# Changing a nanobody against a LysR family transcriptional regulator

The target is a LysR family transcriptional regulator from the Terrabacteria group, possibly a single domain of it.

Target sequence: MAPDLRAIPRRELVTLLAYAEAGSHKAAAHRLGISESACRQRISQLMRRVGSRNAAQAVWRLRQHLEAEPQLV

Starting nanobody, numbered sequentially along the chain: QVQLVESGGGSVQAGGSLRLSCAASGQTDDIYIMGWFRQAPGKEREGVAALYTLFGITYYADSVKGRFTVSLDNAKNTVYLQMNSLKPEDTALYYCAAALVLDRRVLNPSVYDYWGQGTQVTVSA

Computed backbone of the complex, before any changes:
């Protein structure tokens, strides 16, 4: 399933990437200055958009989609 | 609102190198893609290189692959284009561009919302 990249809110993307870098929801939330529940909610929403069952799969699918050959038109 | 200022253009002999800089200011947190484009006289503007700012993923036009490198310095909000092994056909006005939306068409100028004024690169035989 190809995600609609233009529909992804920035806060969801930044939160997922902070989670991937920090290794936990607690650490990611601390870095972003948000609650742990807000962090989990943002990641859950992004997982729904990309059709993944967990955060690791969401990161993988987004990177694979972006790393595919760009459309020139 | 984003402002882009290019620098580093100039004249060089074939085989030489130049490094272009693009300093971004304003609401730079909203930038998802930084791109470099070029336009030679009598030709259409073409995509050269692009970078997804949050992912660090880069793309290059086939004509520059292996010779040009795009990179980002987050601390300075500055994108660079290192151009090595320059050829006369690289002669063009080079533009920096920024997109506020994530899109896979990174070498398509219509994706980009803000543009610099351009910096001239001239490569002599």
């Amino acid at each position: 399933m190809a995600p609609d990249l233009r529909a992804i809110p920035r806060r969801e993307l930044v939160t997922l990437l902070a989670y991937a870098e920090a290794g936990s929801h607690k650490a990611a939330a601390h870095r972003l200055g948000i609650s742990e529940s807000a962090c989990r909610q943002r990641i859950s929403q992004l997982m729904r958009r990309v059709g993944s069952r967990n955060a690791a799969q969401a990161v993988w699918r987004l990177r694979q989609h972006l790393e595919a050959e760009p459309q020139l038109v | 609102q984003v402002q882009l200022v290019e620098s580093g253009g100039g004249s060089v002999q074939a085989g030489g190198s130049l490094r272009l800089s693009c300093a971004a200011s304003g609401q730079t947190d909203d930038i998802y893609i930084m791109g470099w484009f070029r336009q030679a006289p009598g030709k259409e503007r073409e995509g050269v290189a692009a970078l997804y700012t949050l992912f660090g993923i880069t793309y290059y036009a086939d004509s520059v692959k292996g010779r040009f490198t795009v990179s980002l310095d987050n601390a300075k909000n500055t994108v660079y284009l290192q151009m090595n092994s320059l050829k006369p056909e690289d002669t063009a006005l080079y533009y920096c561009a920024a997109a506020l939306v994530l899109d896979r068409r990174v070498l398509n100028p219509s994706v980009y919302d803000y543009w610099g004024q351009g910096t001239q690169v001239t490569v002599s035989a």

All structures and binding outcomes here are computed predictions, and none comes from an assay.

## Round 1: Tyr32Phe

How does Tyr32Phe rate as a change to the binder?

Result: Beneficial, the prediction says, so it joins the parent sequence, the best design so far. In CDR1, Tyr32 rests against target Arg10 and hydrogen-bonds to its backbone. Phe keeps the packing without that bond, while binder Ile31 gains a backbone hydrogen bond to Arg10. The ring appears to matter more than the hydroxyl.

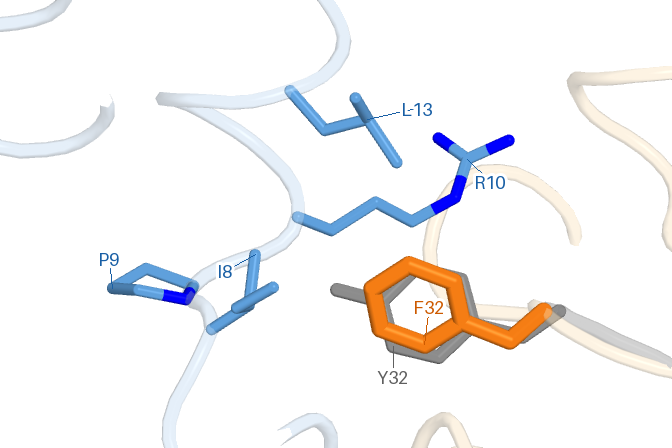
Tyr32Phe near target Arg10 and Leu13, with the old side chain gray, the new one orange and target residues blue. These views use one predicted model apiece and draw its polar contacts as dashes; only those that persist from model to model count as bonds in the text.

## Round 2: Ile57Thr

What is the binding verdict on Ile57Thr?

Result: Unfavorable, with much weaker predicted binding, and the parent sequence stands. Ile57 in CDR2 lies against a target helix at Arg63, Leu66 and Glu67. The smaller, polar Thr only grazes Glu67, so lost nonpolar packing is the likely cost.

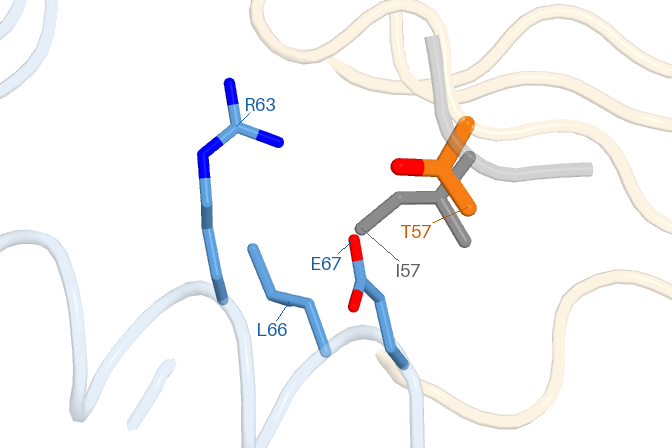
Ile57Thr beside target Arg63, Leu66 and Glu67.

## Round 3: Asp30Thr and Asp103Asn

Do Asp30Thr and Asp103Asn hold the target more firmly than the parent sequence does?

Result: Yes, more firmly in the model, and both carry forward. Position 30 in CDR1 only brushes target Arg10, before and after. In CDR3, Asn103 gives up Asp's salt bridge to target Arg6, while binder Phe55, Tyr59 and Arg104 gain contacts. Neither change can be credited alone, but the salt bridge seems dispensable here.

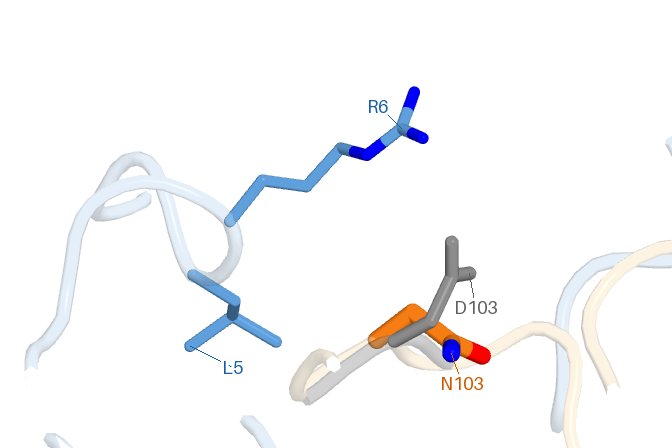
Asp103Asn beside target Leu5 and Arg6.

## Round 4: Ile31Leu and Phe55Trp

Is the binder worse after Ile31Leu and Phe55Trp?

Result: Yes, it is predicted to bind far worse, and both are dropped. Leu31 keeps the backbone bond to target Arg10. At CDR2 position 55, Trp retains target Leu17 and Leu66 and reaches Leu62, but loses Leu13 and Arg63. The larger ring may fit poorly between the helices, though Leu31 could share the blame.

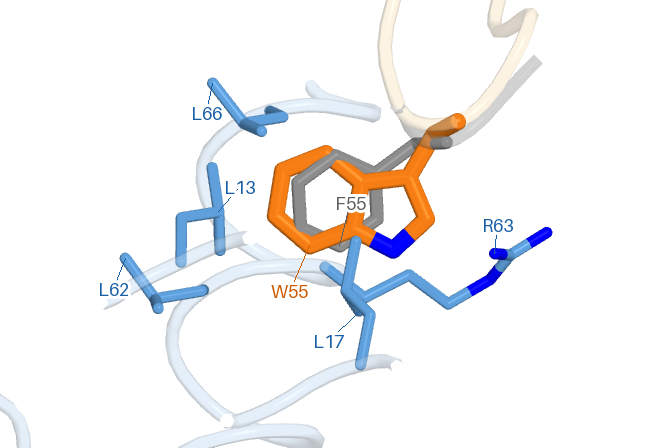
Phe55Trp among target Leu13, Leu17, Leu62, Arg63 and Leu66.

## Round 5: Thr28Ile, Tyr59Thr and Asn103Asp

How do Thr28Ile, Tyr59Thr and Asn103Asp rate together?

Result: Neutral, by prediction, so the parent sequence stays. Position 28 has no lasting target contact either way. In CDR2, Tyr59 hydrogen-bonds to the target backbone from Leu66 to Ala68, whereas Thr keeps only the packing on Pro70. Asp103 forms no salt bridge here. New backbone bonds from binder Phe55 and Leu102 may offset the losses.

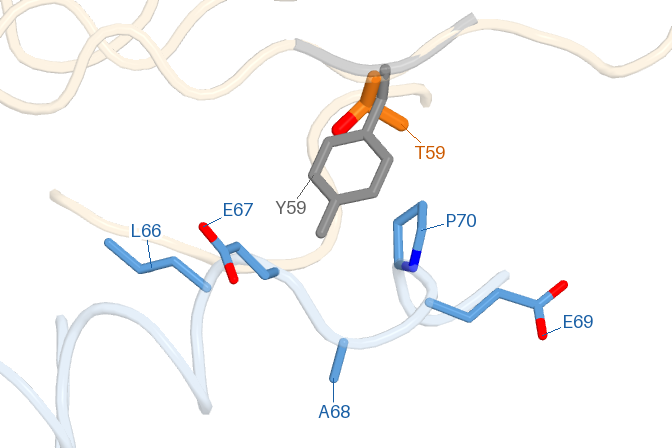
Tyr59Thr beside target Leu66 through Pro70.

## Round 6: Tyr59Lys and Leu102Arg

What is the verdict on Tyr59Lys with Leu102Arg?

Result: Unfavorable, with far weaker binding expected, and neither is kept. The model cannot place this variant reliably, so its contacts are unknown. Leu102 in CDR3 normally nestles against target Leu5 and Leu66, a plausibly poor place for a charge, but Lys59 also removes the tyrosine's contacts.

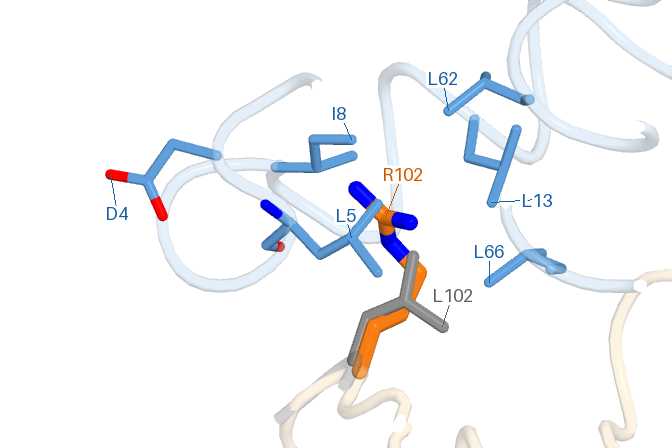
Leu102Arg laid onto the earlier design's pose, near target Leu5, Ile8, Leu13 and Leu66.

## Round 7: Tyr52Leu, Ile57Val and Tyr59Gly

Do Tyr52Leu, Ile57Val and Tyr59Gly give a firmer hold than the parent sequence?

Result: No, the predicted hold is far looser, and all are discarded. All three original CDR2 residues touch target Leu66, and each replacement is smaller. Thinning this surface may remove too much support, but no dependable pose emerges to show it.

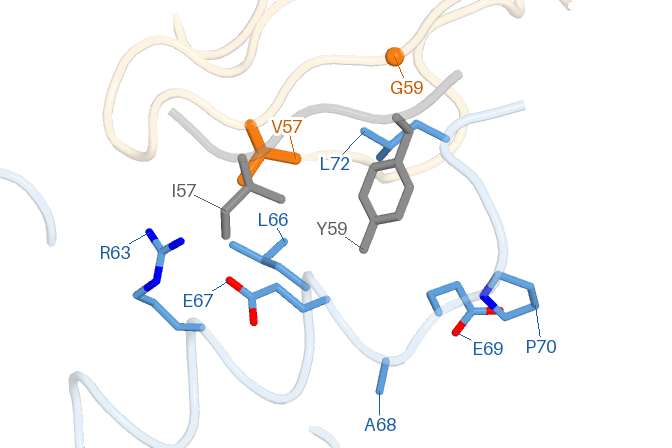
Tyr59Gly and Ile57Val near target Arg63, Leu66, Glu67 and Pro70.

## Round 8: Tyr52Arg and Tyr59Asn

Does the binder do worse with Tyr52Arg and Tyr59Asn?

Result: Yes, far worse in the prediction, so the parent sequence remains. Again the placement is uncertain. Since Thr59 is tolerated in round 5, suspicion falls on trading the Tyr52 ring for a charge beside target Leu66, although neither change is tested alone.

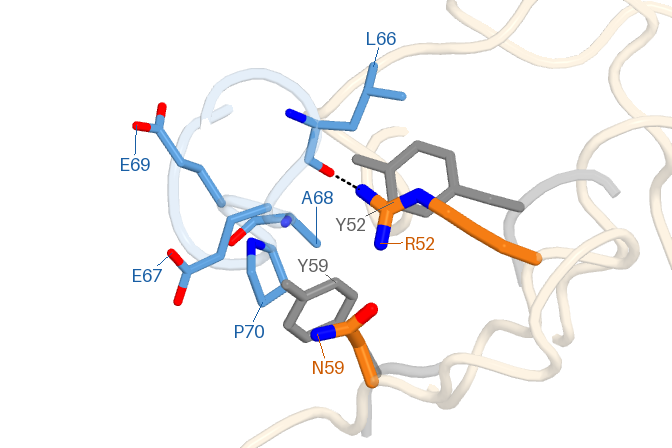
Tyr59Asn and Tyr52Arg near target Leu66 through Pro70.

## Round 9: Leu102Glu

How does Leu102Glu rate?

Result: Very harmful to predicted binding, and it is rejected. This change alone leaves the model without a trustworthy pose. Burying a carboxylate against target Leu5 and Leu66 would strip it of water, which probably explains why it cannot replace leucine.

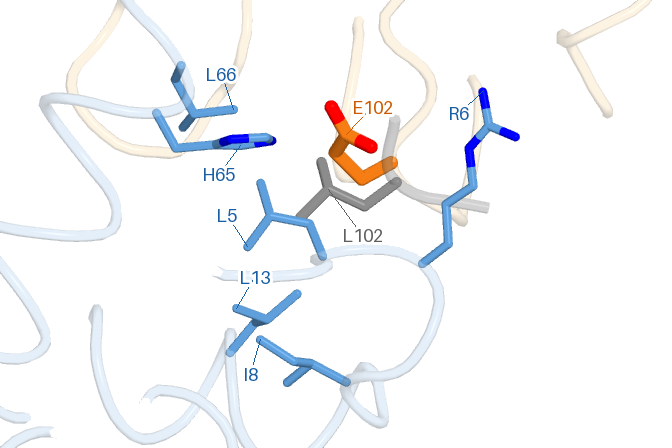
Leu102Glu near target Leu5, Arg6, His65 and Leu66.

## Round 10: Asn108Ser

What is the binding verdict on Asn108Ser?

Result: Indifferent, with no real predicted change, so Asn stays. This CDR3 residue hydrogen-bonds to the backbone of target Leu72, while the shorter Ser makes no consistent contact. That bond to the target's tail apparently contributes little.

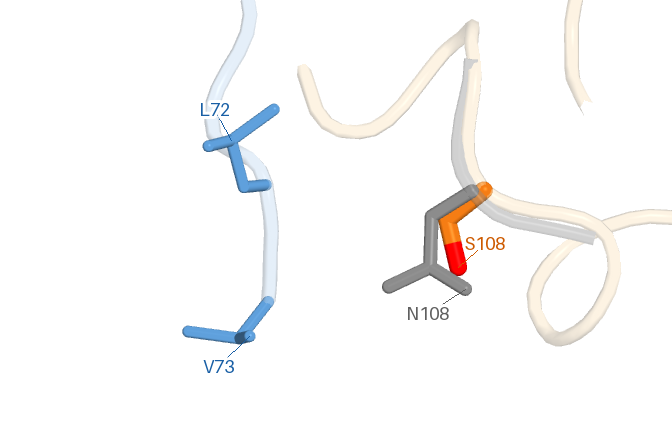
Asn108Ser beside target Leu72 and Val73.

## Round 11: Arg105Phe

Does Arg105Phe leave the target more firmly bound?

Result: No, about as firmly in the model, and it is not adopted. Arg105 in CDR3 leans on target Val73 and hydrogen-bonds to its backbone. Phe lies against Gln71 and Leu72 instead, suggesting that another large side chain can serve without the charge.

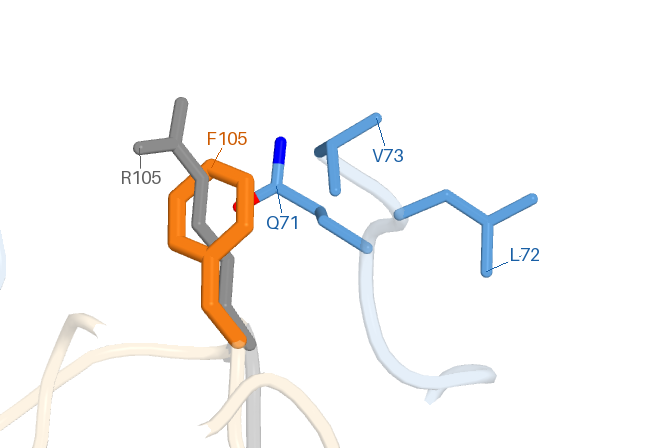
Arg105Phe beside target Gln71, Leu72 and Val73.

## Round 12: Leu102Met

Is the binder worse after Leu102Met?

Result: Yes, it is expected to bind worse, so Leu stays. Met keeps contact with target Leu5 but loses Leu66. Being nonpolar seems insufficient here, and leucine's branched shape may be what lets it touch both.

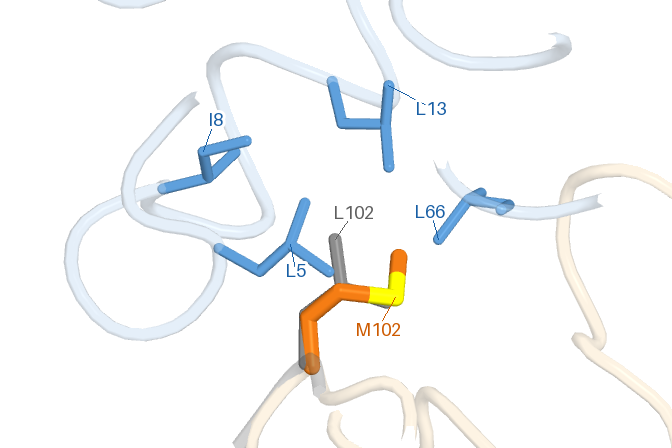
Leu102Met among target Leu5, Ile8, Leu13 and Leu66.

## Round 13: Arg105Asn

How does Arg105Asn rate?

Result: Harmful, the model indicates, and Arg stays. Asn leaves target Val73 to pack against Gln71 and hydrogen-bond to its backbone, while binder Arg104 loses its own hold on Gln71. Since Phe is tolerated, the trouble is probably the small polar side chain rather than the missing charge.

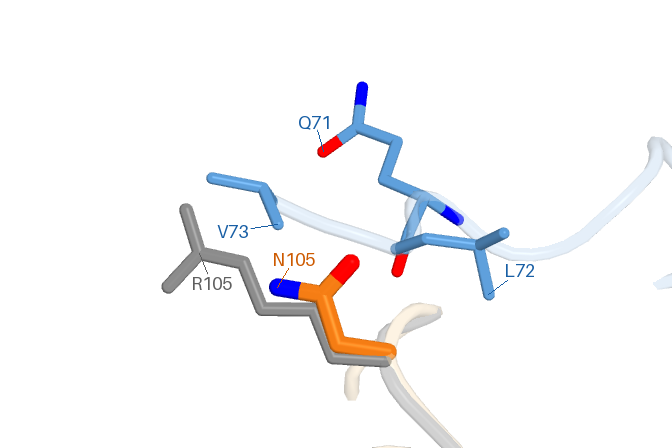
Arg105Asn beside target Gln71, Leu72 and Val73.

## Round 14: Thr53Val, Tyr59Thr and Asn103Asp

What is the verdict on Thr53Val, Tyr59Thr and Asn103Asp?

Result: Favorable, with stronger predicted binding, and all three enter the parent sequence. Thr59 keeps only target Pro70, and Asp103 restores the salt bridge to target Arg6. Binder Phe32 gains target Leu13, and Phe55 gains Leu62 and a backbone bond to Arg63.

Round 5 is neutral with Thr28Ile in place of Thr53Val, which hints that Val53 helps. Yet this CDR2 position only skims target Arg10 either way, so its own contacts offer no explanation.

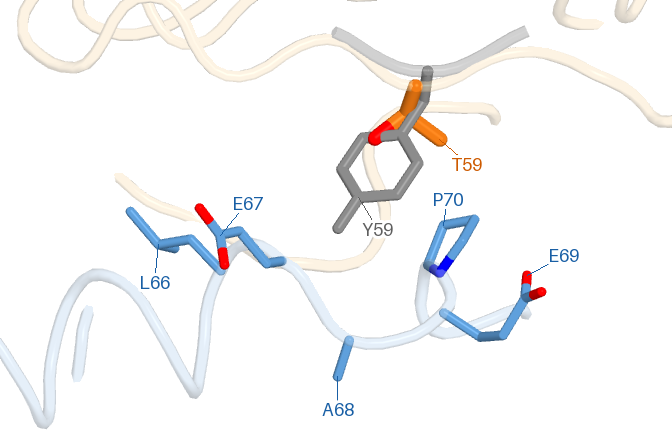
Tyr59Thr beside target Leu66 through Pro70.

## Round 15: Thr30Asp and Val53Thr

Do Thr30Asp and Val53Thr hold the target more firmly than the parent sequence?

Result: No, less firmly by prediction, and neither is kept. Both restore starting residues, and both positions remain at the fringe of target Arg10. At least one of Thr30 and Val53 seems useful, but the contacts do not show why.

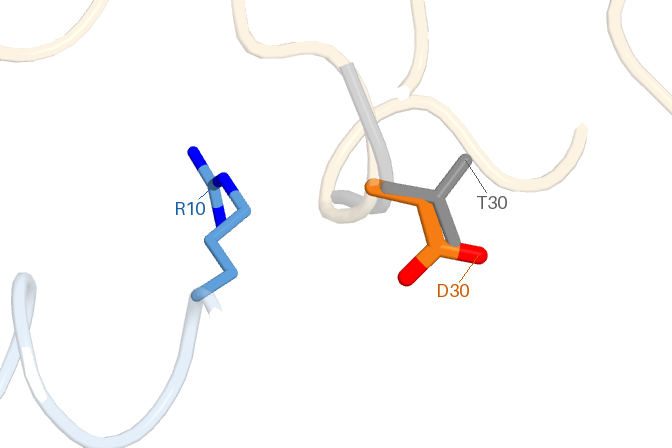
Thr30Asp near target Arg10.

## Round 16: Leu54Lys

Does Leu54Lys make a worse binder?

Result: Yes, far worse in the model, so Leu stays. Leu54 in CDR2 covers target Arg10, Leu13 and Val14, whereas Lys shifts to Leu17. Binder Asp29 and Ile31 also lose their backbone bonds to Arg10. A positive charge probably suits neither the nonpolar patch nor the nearby arginine.

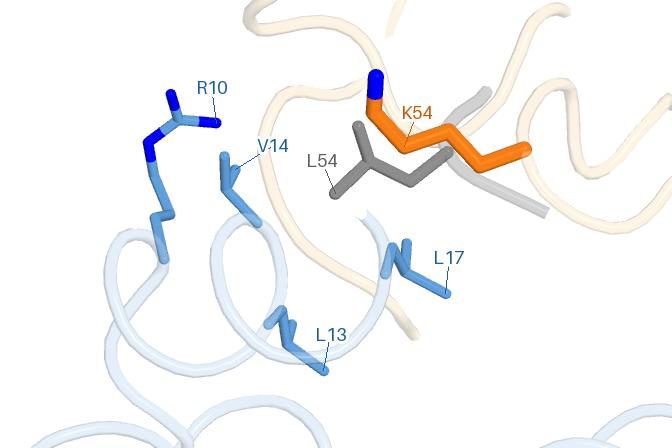
Leu54Lys among target Arg10, Leu13, Val14 and Leu17.

## Round 17: Asp29Glu

How does Asp29Glu rate?

Result: Harmful to predicted binding, and Asp stays. Both versions of this CDR1 residue make a backbone hydrogen bond to target Arg10 and carry the same charge, so the contacts leave the decline unexplained.

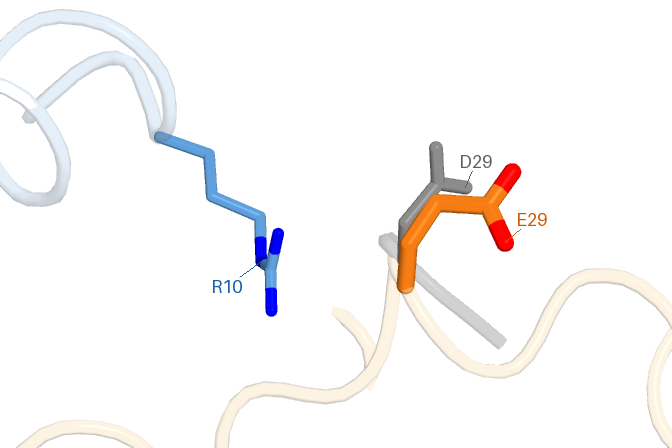
Asp29Glu beside target Arg10.

## The final design

The best design comes from round 14 and is predicted to bind far better than the start, with a confidently modelled interface. It carries Asp30Thr, Tyr32Phe, Thr53Val and Tyr59Thr, with position 103 back at Asp.

Final sequence: QVQLVESGGGSVQAGGSLRLSCAASGQTDTIFIMGWFRQAPGKEREGVAALYVLFGITTYADSVKGRFTVSLDNAKNTVYLQMNSLKPEDTALYYCAAALVLDRRVLNPSVYDYWGQGTQVTVSA

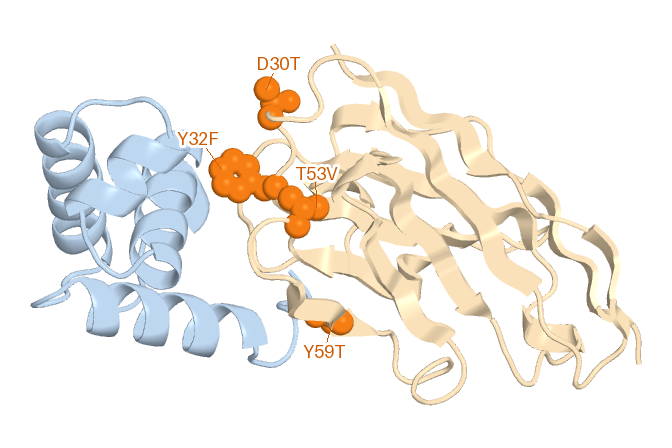
The whole final complex, with the target pale blue, the binder pale orange and side chains that differ from the start as orange spheres.

## What this target wants

The predictions favor close nonpolar packing on the target's leucine-rich helices. Binder Leu54 covers target Leu13 and Val14, Ile57 lies along Arg63, Leu66 and Glu67, and Leu102 spans Leu5 and Leu66. Binder Phe55 and Tyr52 add rings to this surface and look worth keeping, though they are only changed alongside other residues.

At target Arg10, the favored arrangement is a binder Phe32 ring with backbone bonds from Asp29 and Ile31, supported by Thr30 and Val53 as a pair. Binder Arg104, never varied, holds target His65, Glu69 and Gln71. The edges allow more freedom: binder position 59 accepts Tyr or Thr, 103 Asp or Asn, 105 a large Arg or Phe, and 108 Asn or Ser.

The predictions argue against charges at binder positions 54 and 102, small polar residues at 57 and 105, and even the conservative Met102 and Glu29.